Student: Which surface does this nanobody cover on its target, a type II toxin-antitoxin RelE/ParE family toxin from Pseudomonadota?

Target sequence: MRIFKTKWFNREAKSHAIKDDELSEAIKAVLQGKADNLGGGVYKKRLNQNRDRAIVLAKGGEHWFYTFLYAKQDMANISYRELAGFRELAKHYACLTAPQITALIHSKELVEVLHDSKN

Starting nanobody: EVQLVESGGRLVRTGGSLRLSCAASGFIFSIHSMGWFRQAPGKEREVVAAISPGGSITWHADFVKGRFTISRDNAKNTVYLQMNSLKPEDTAVYYCAASSPFRGGRPRVADYWGQGTQVTVSS

In silico complex, binder last:
């Protein structure tokens, strides 16, 4: 299982003081059904002691992409238009090949969450 | 290396039409939102239109609604701005921009910018 942040999400996570350990634990919770499943491979997960929300995209359950972060106090809900956009994006991420993901990491368009509990 | 190269800007008369193109390279185009921005002399840069990675969701500023249409062709790595019913107020340098995060609507941050193409609308 591999977990990624987009370049934008990585910057926002730093500004919200959200560490990679929390991002890894959050995916474990998503797999246990402890997240809002918005359909189309799109999940909403509470972070930072319920102060923040993350939009996470799933590719076949093996790859997870953190794409959007917002504070609860700044947004009540994701609009229908925004959700449609994330579903479209999830389709594109689901089609990425392993070489394409490697290229995105190399170009720093994706940042891998490197805290694997196995090590 | 990421490149965004705009083309198609020229002098056109009021009421005319113009199509801008932006050729993209050096990144995976199909997972990026694209946008058009403009800046007139002495004014702040403003967002004109934006389009989702798949092209199915667009946003247009109120001052161009019904006149401008953003589109993209992912097979050609190109984004377009069709500009109809042009007014002198549309005179500006138009910039292509790319962003990795997408939210349907107004773009907030752009990761990559083109050099711009000049559009001049005469009376």
């Amino acid at each position: 299982m591999r977990i990624f942040k987009t370049k934008w999400f990585n910057r926002e996570a730093k500004s919200h003081a959200i560490k990679d350990d929390e991002l890894s634990e959050a995916i474990k919770a998503v797999l246990q059904g402890k997240a809002d499943n918005l359909g189309g491979g799109v999940y909403k997960k509470r972070l930072n002691q319920n102060r923040d929300r993350a939009i996470v995209l799933a590719k076949g359950g093996e790859h997870w992409f953190y794409t959007f972060l917002y504070a609860k106090q700044d947004m009540a809900n994701i609009s229908y238009r925004e959700l449609a956009g994330f579903r479209e994006l999830a389709k594109h991420y689901a089609c990425l090949t392993a070489p394409q993901i490697t290229a995105l990491i190399h170009s720093k368009e994706l940042v891998e969450v490197l805290h694997d509990s196995k090590n | 290396e990421v490149q965004l190269v705009e083309s198609g800007g020229r002098l056109v008369r009021t009421g005319g039409s113009l199509r801008l193109s932006c050729a993209a390279s050096g990144f995976i185009f199909s997972i990026h939102s694209m946008g058009w921005f403009r800046q007139a002399p002495g004014k702040e840069r403003e967002v004109v239109a934006a389009i989702s990675p798949g092209g199915s969701i667009t946003w247009h500023a109120d001052f161009v609604k019904g006149r401008f249409t953003i589109s993209r062709d992912n097979a050609k790595n190109t984004v377009y701005l069709q500009m109809n019913s042009l007014k002198p107020e549309d005179t500006a340098v138009y910039y292509c921009a790319a962003s990795s995060p997408f939210r349907g609507g107004r773009p907030r941050v752009a990761d990559y910018w083109g050099q711009g193409t000049q559009v001049t609308v005469s009376s």

Tutor: A largely helical surface, mixing charged and hydrophobic side chains, which meets all three binding loops, CDR1 to CDR3. Every structure and binding outcome here is computed by a prediction model, not measured. Numbering is sequential along each chain rather than following an antibody scheme.

Student: Is F102Y, in the binder's CDR3, harmful or helpful?

Tutor: Harmful, the prediction suggests. F102 has no stable target contact, and with tyrosine's added hydroxyl the binder cannot be placed reliably, so contacts offer no explanation.

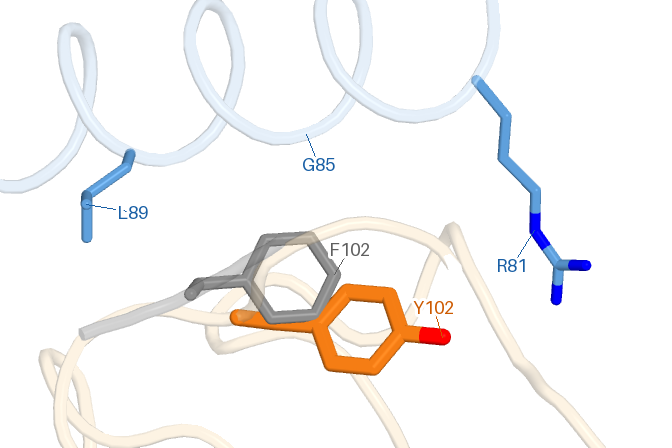
F102Y laid onto the earlier pose near target R81, G85 and L89, with the old side chain gray, the new orange and target residues blue. Throughout, dashed lines are the polar contacts of just the one model drawn; the text counts only contacts that most of the models share.

Student: Is F102L bad news for binding?

Tutor: Yes, predicted binding suffers. Leucine stays hydrophobic but gives up the aromatic ring, and this variant's placement is also uncertain.

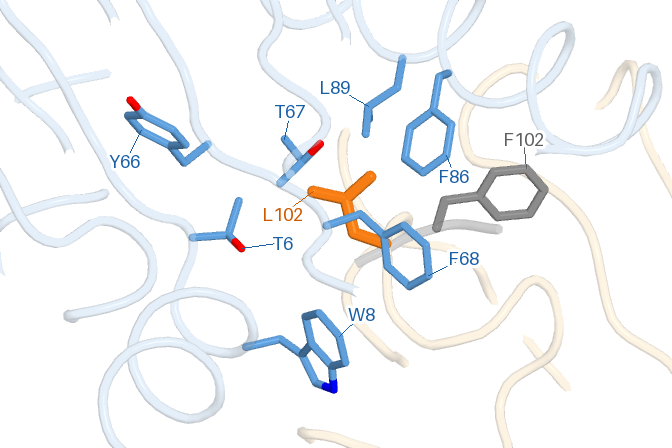
F102L laid onto the earlier pose near target W8, F68 and F86.

Student: Could F27R in CDR1, with G54N and S56Y in CDR2, give a tighter hold?

Tutor: No, a looser hold is predicted, with no trustworthy pose. Originally, F27 grazes target E109, while G54 and S56 hydrogen-bond to target E88. Disturbing those bonds may hurt, but no single mutation can be blamed.

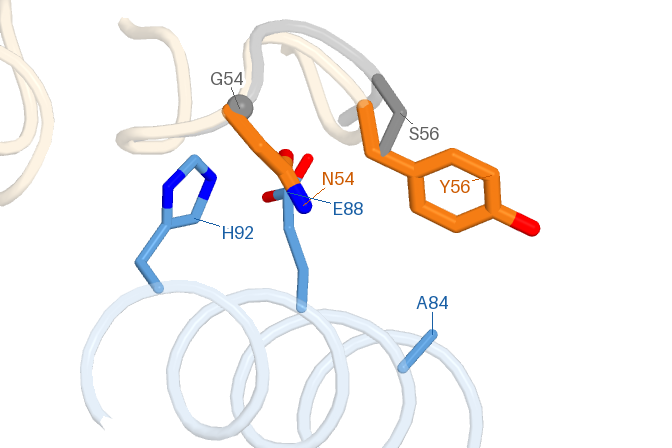
G54N and S56Y laid onto the earlier pose near target A84, E88 and H92.

Student: How do P53V in CDR2, plus P101N and V109D in CDR3, affect the bound state?

Tutor: The modelled bound state is greatly stabilised, making this the best design so far. P53 rested against target L89; valine also reaches E88 and H92. Binder positions 101 and 109 previously just brushed the target. Now both lie against its W8, with D109 adding a hydrogen bond, and binder F102 settles onto target E82 and F86. Removing prolines may let the loops fit better, though the credit belongs to the set.

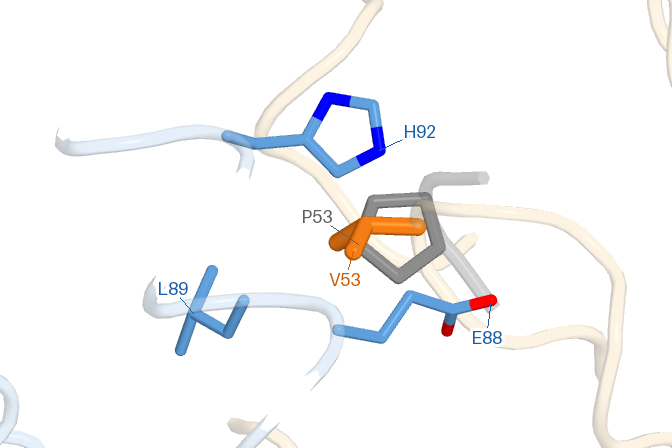
P53V beside target E88, L89 and H92.

Student: Does F102R improve affinity over that design?

Tutor: No, predicted affinity is far poorer. Phenylalanine now lies against target E82, G85 and F86, whereas arginine yields no dependable pose. A flexible, charged side chain probably replaces that ring badly, despite the nearby glutamate.

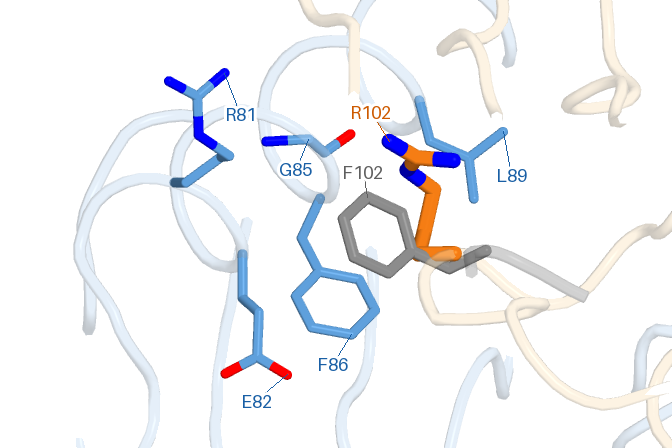
F102R beside target E82, G85 and F86.

Student: Does I28N, in CDR1, help or harm?

Tutor: It harms predicted binding. Isoleucine touches target L96, Q100 and L104; asparagine keeps only L104, and binder H32 loses its hydrogen bond to target E109. This leucine-rich patch seems to prefer a hydrophobic partner.

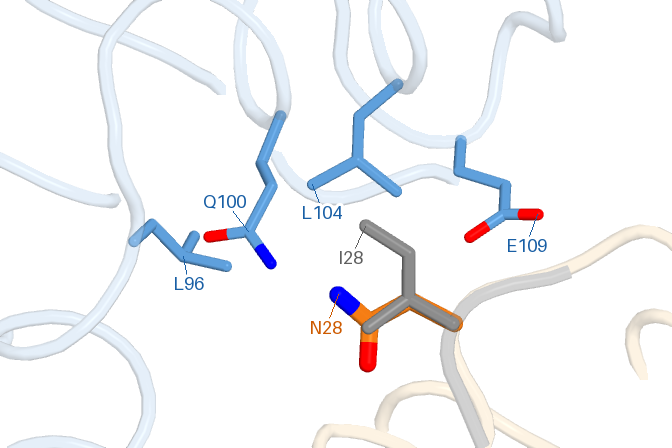
I28N beside target L96, Q100 and L104.

Student: Is F102Y bad news on the current background?

Tutor: No, good news: predicted binding rises, and we keep it. Tyrosine retains target E82 and F86, trades G85 for F68, and hydrogen-bonds to E82. The same mutation hurts the starting design, so its value probably depends on the earlier trio seating this loop.

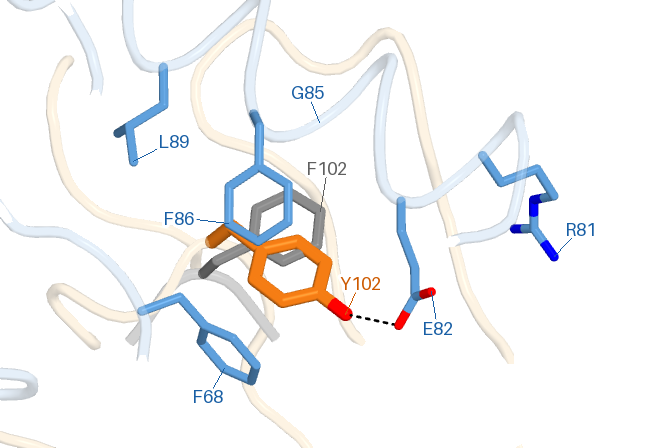
F102Y beside target F68, E82 and F86.

Student: Could G104V, in CDR3, tighten the hold?

Tutor: Yes, a much tighter hold is predicted, and this becomes the best design so far. Neither residue makes lasting target contact, and binder D109 even loses its packing against target W8, so contacts don't explain the gain. Valine might restrict a flexible loop to a useful shape.

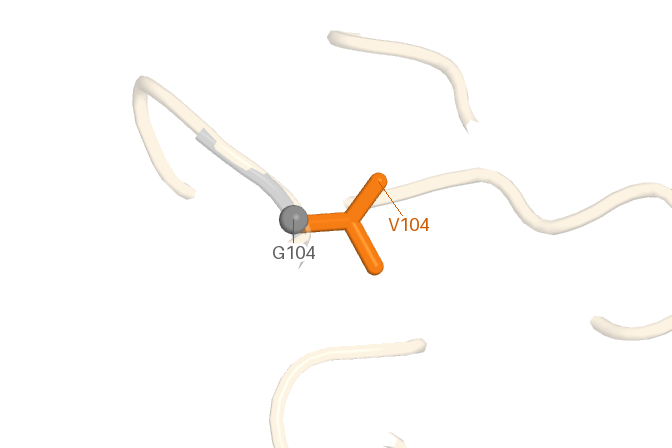
G104V, with no target residue close enough to draw.

Student: What does D111Y, in CDR3, do to the bound state?

Tutor: It is destabilised in the model. Aspartate forms a salt bridge with target R11. Tyrosine touches target K7, W8 and R11, hydrogen-bonding to R11 and the K7 backbone, but the negative charge is gone and binder R108 now sits near the similarly positive R11. Charge pairing seems worth more than the added contacts.

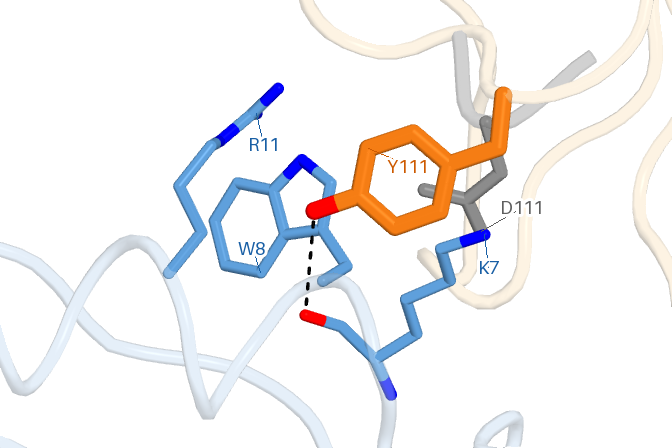
D111Y beside target K7, W8 and R11.

Student: Does neighbouring A110E give better affinity than the best design so far?

Tutor: No, much poorer computed affinity. Alanine skims target R11, while glutamate finds no steady partner. Binder R108 loses its backbone hydrogen bond to R11, and binder D109 loses its bond to target W8 and approaches the negative E12. Another acid between two aspartates may push this stretch out of position.

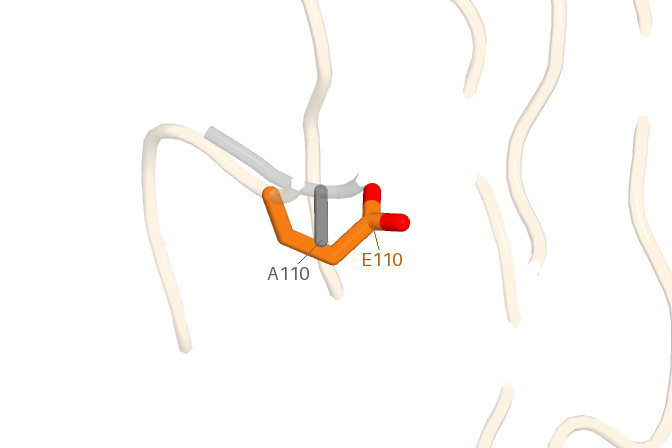
A110E, with no target residue within drawing range.

Student: Is G54H, in CDR2, harmful or helpful?

Tutor: Very harmful, by prediction. Histidine keeps the backbone hydrogen bond to target E88 and adds packing there, so contacts don't account for it. Perhaps this turn needs a backbone shape that glycine adopts easily.

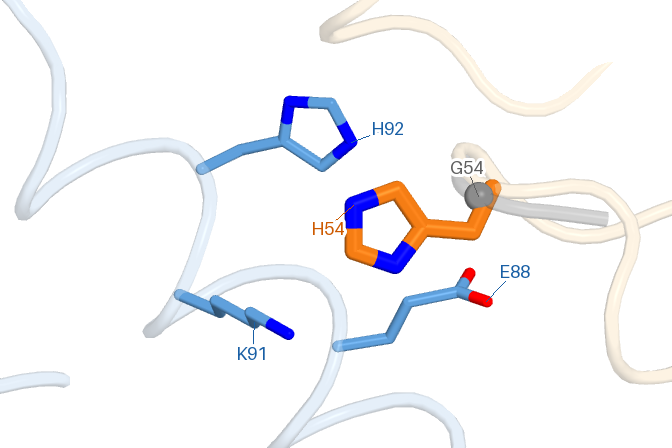
G54H beside target E88, K91 and H92.

Student: Does R106F, in CDR3, spell trouble for binding?

Tutor: Yes, predicted binding suffers badly. Arginine only brushes target W8, and phenylalanine has no lasting contact. Yet binder N101 loses target F68, Y102 loses its packing against target E82, and R108 loses its backbone bond to target R11. The damage appears to spread through the loop.

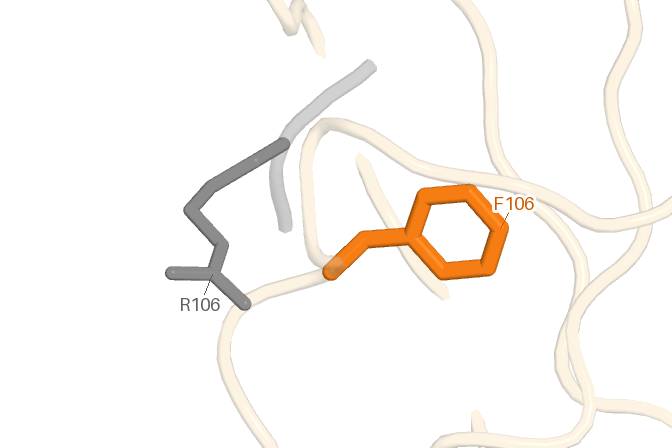
R106F, with the old binder laid onto the new pose and no target residue near enough to draw.

Student: Could S100F, also in CDR3, strengthen the hold?

Tutor: No, the expected hold is far looser. Serine hydrogen-bonds to the backbone of target W8. Phenylalanine instead presses against target T6, Y93, E109 and L110, while binder I28 and N101 lose target L96 and F68, respectively. The ring probably costs a useful bond and displaces its neighbours.

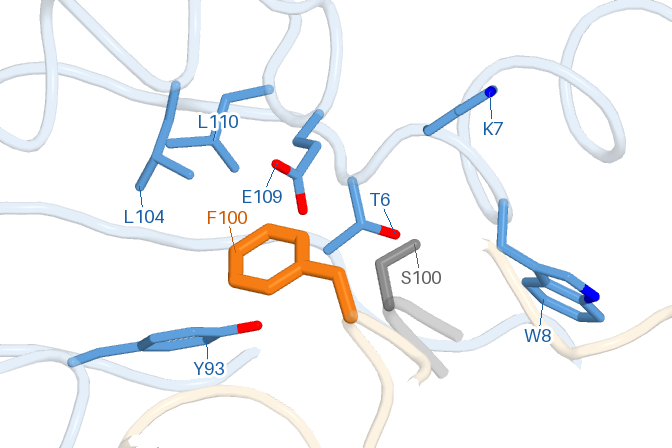
S100F among target T6, W8, Y93, E109 and L110.

Student: How would you characterise the impact of F27K, in CDR1?

Tutor: The predicted bound state is destabilised. Lysine loses phenylalanine's faint contact with target E109. Binder I28 slips off target L96 and Q100, and binder I31 off target H92, suggesting that the ring helps organise CDR1.

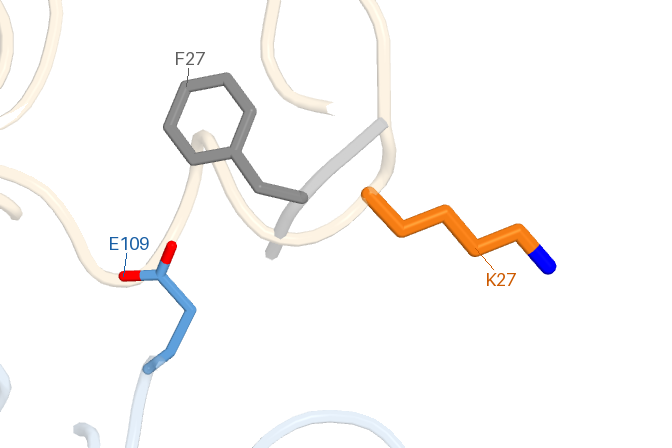
F27K beside target E109.

Student: Do S100V, N101G and Y102F together improve affinity?

Tutor: No, modelled affinity is far poorer. Valine touches target T6 and E109 but lacks serine's bond to W8. Glycine gives up asparagine's packing against target W8 and F68, and phenylalanine also loses F68. Their separate costs are unknown.

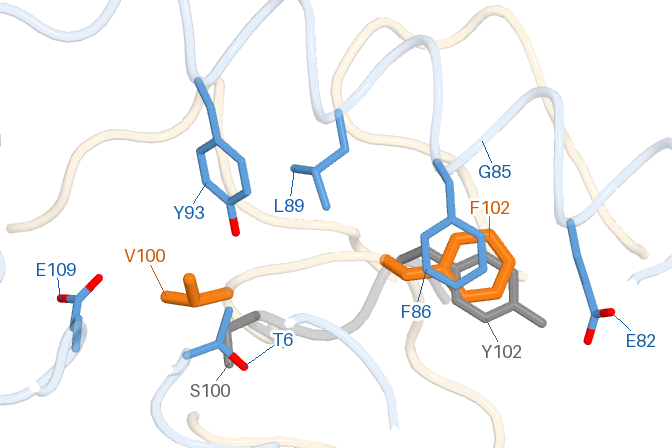
S100V and Y102F near target T6, E82, F86 and E109.

Student: Is I57D, in CDR2, a help or a harm?

Tutor: A large predicted harm. Isoleucine rests on target A84; aspartate shifts to R81, and binder V53 loses its backbone bond and packing with target E88. A charged group probably suits that small hydrophobic spot poorly.

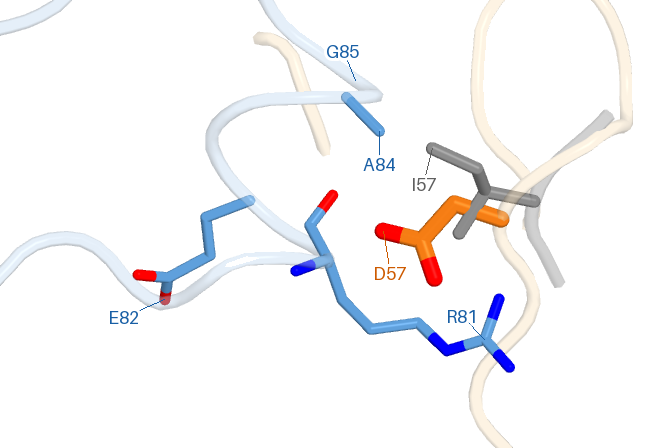
I57D beside target R81 and A84.

Student: Is the reversion V53P bad news?

Tutor: Yes, computed binding suffers. Proline keeps target L89 but loses H92 and E88, including the backbone hydrogen bond, plausibly because it has no amide hydrogen. Binder S30 also loses its bond to target H92. This isolates a contribution from valine, one of the earlier trio.

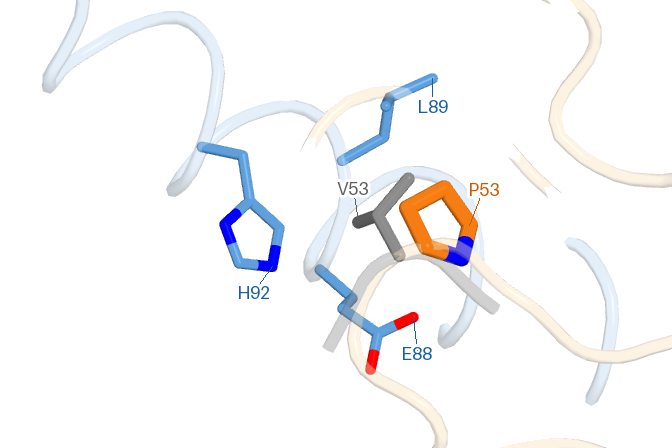
V53P beside target E88, L89 and H92.

Student: Could I57V give a tighter hold?

Tutor: No, the predicted hold stays similar, so isoleucine remains. Valine keeps target A84 and also touches R81. Set beside aspartate, this suggests hydrophobic character matters more here than exact size.

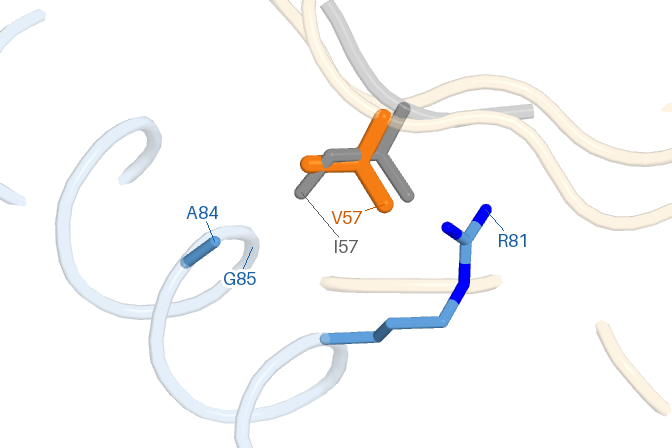
I57V beside target R81, A84 and G85.

Student: Which design is best overall?

Tutor: The one carrying P53V, P101N, F102Y, G104V and V109D. It is predicted to bind far better than the start, with a confidently modelled interface.

Final sequence: EVQLVESGGRLVRTGGSLRLSCAASGFIFSIHSMGWFRQAPGKEREVVAAISVGGSITWHADFVKGRFTISRDNAKNTVYLQMNSLKPEDTAVYYCAASSNYRVGRPRDADYWGQGTQVTVSS

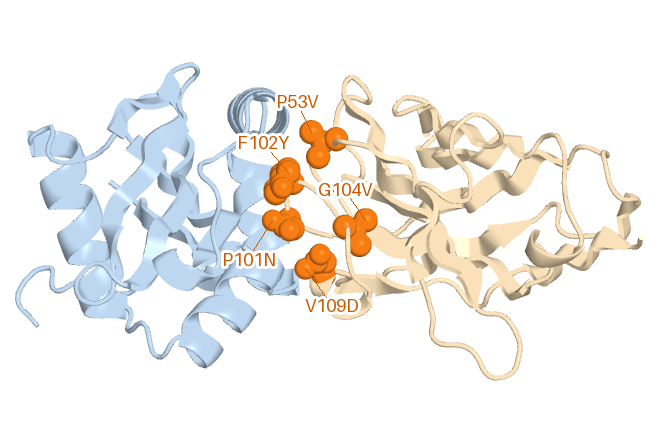
The final complex, with the target pale blue, the binder pale orange and side chains that differ from the start as orange spheres.

Student: What does this target want from a binder?

Tutor: In CDR1, the predictions favor hydrophobic I28 and I31 against the target patch around L96 and L104. In CDR2, they favor valine at 53, glycine at 54 and a branched hydrophobic residue at 57, with binder S52, S56 and the loop backbone hydrogen-bonding to target E88.

In CDR3, they favor small polar S100, N101 and D109 around target W8, and acidic D111 opposite target R11. Valine is preferred at 104, and tyrosine at 102 once it can reach target F68 and F86.

They disfavor bulk at binder positions 54 and 100, acids at 57 and 110, and proline at 53. They also argue for care with binder F27 and R106, which hardly meet the target but may position the residues that do.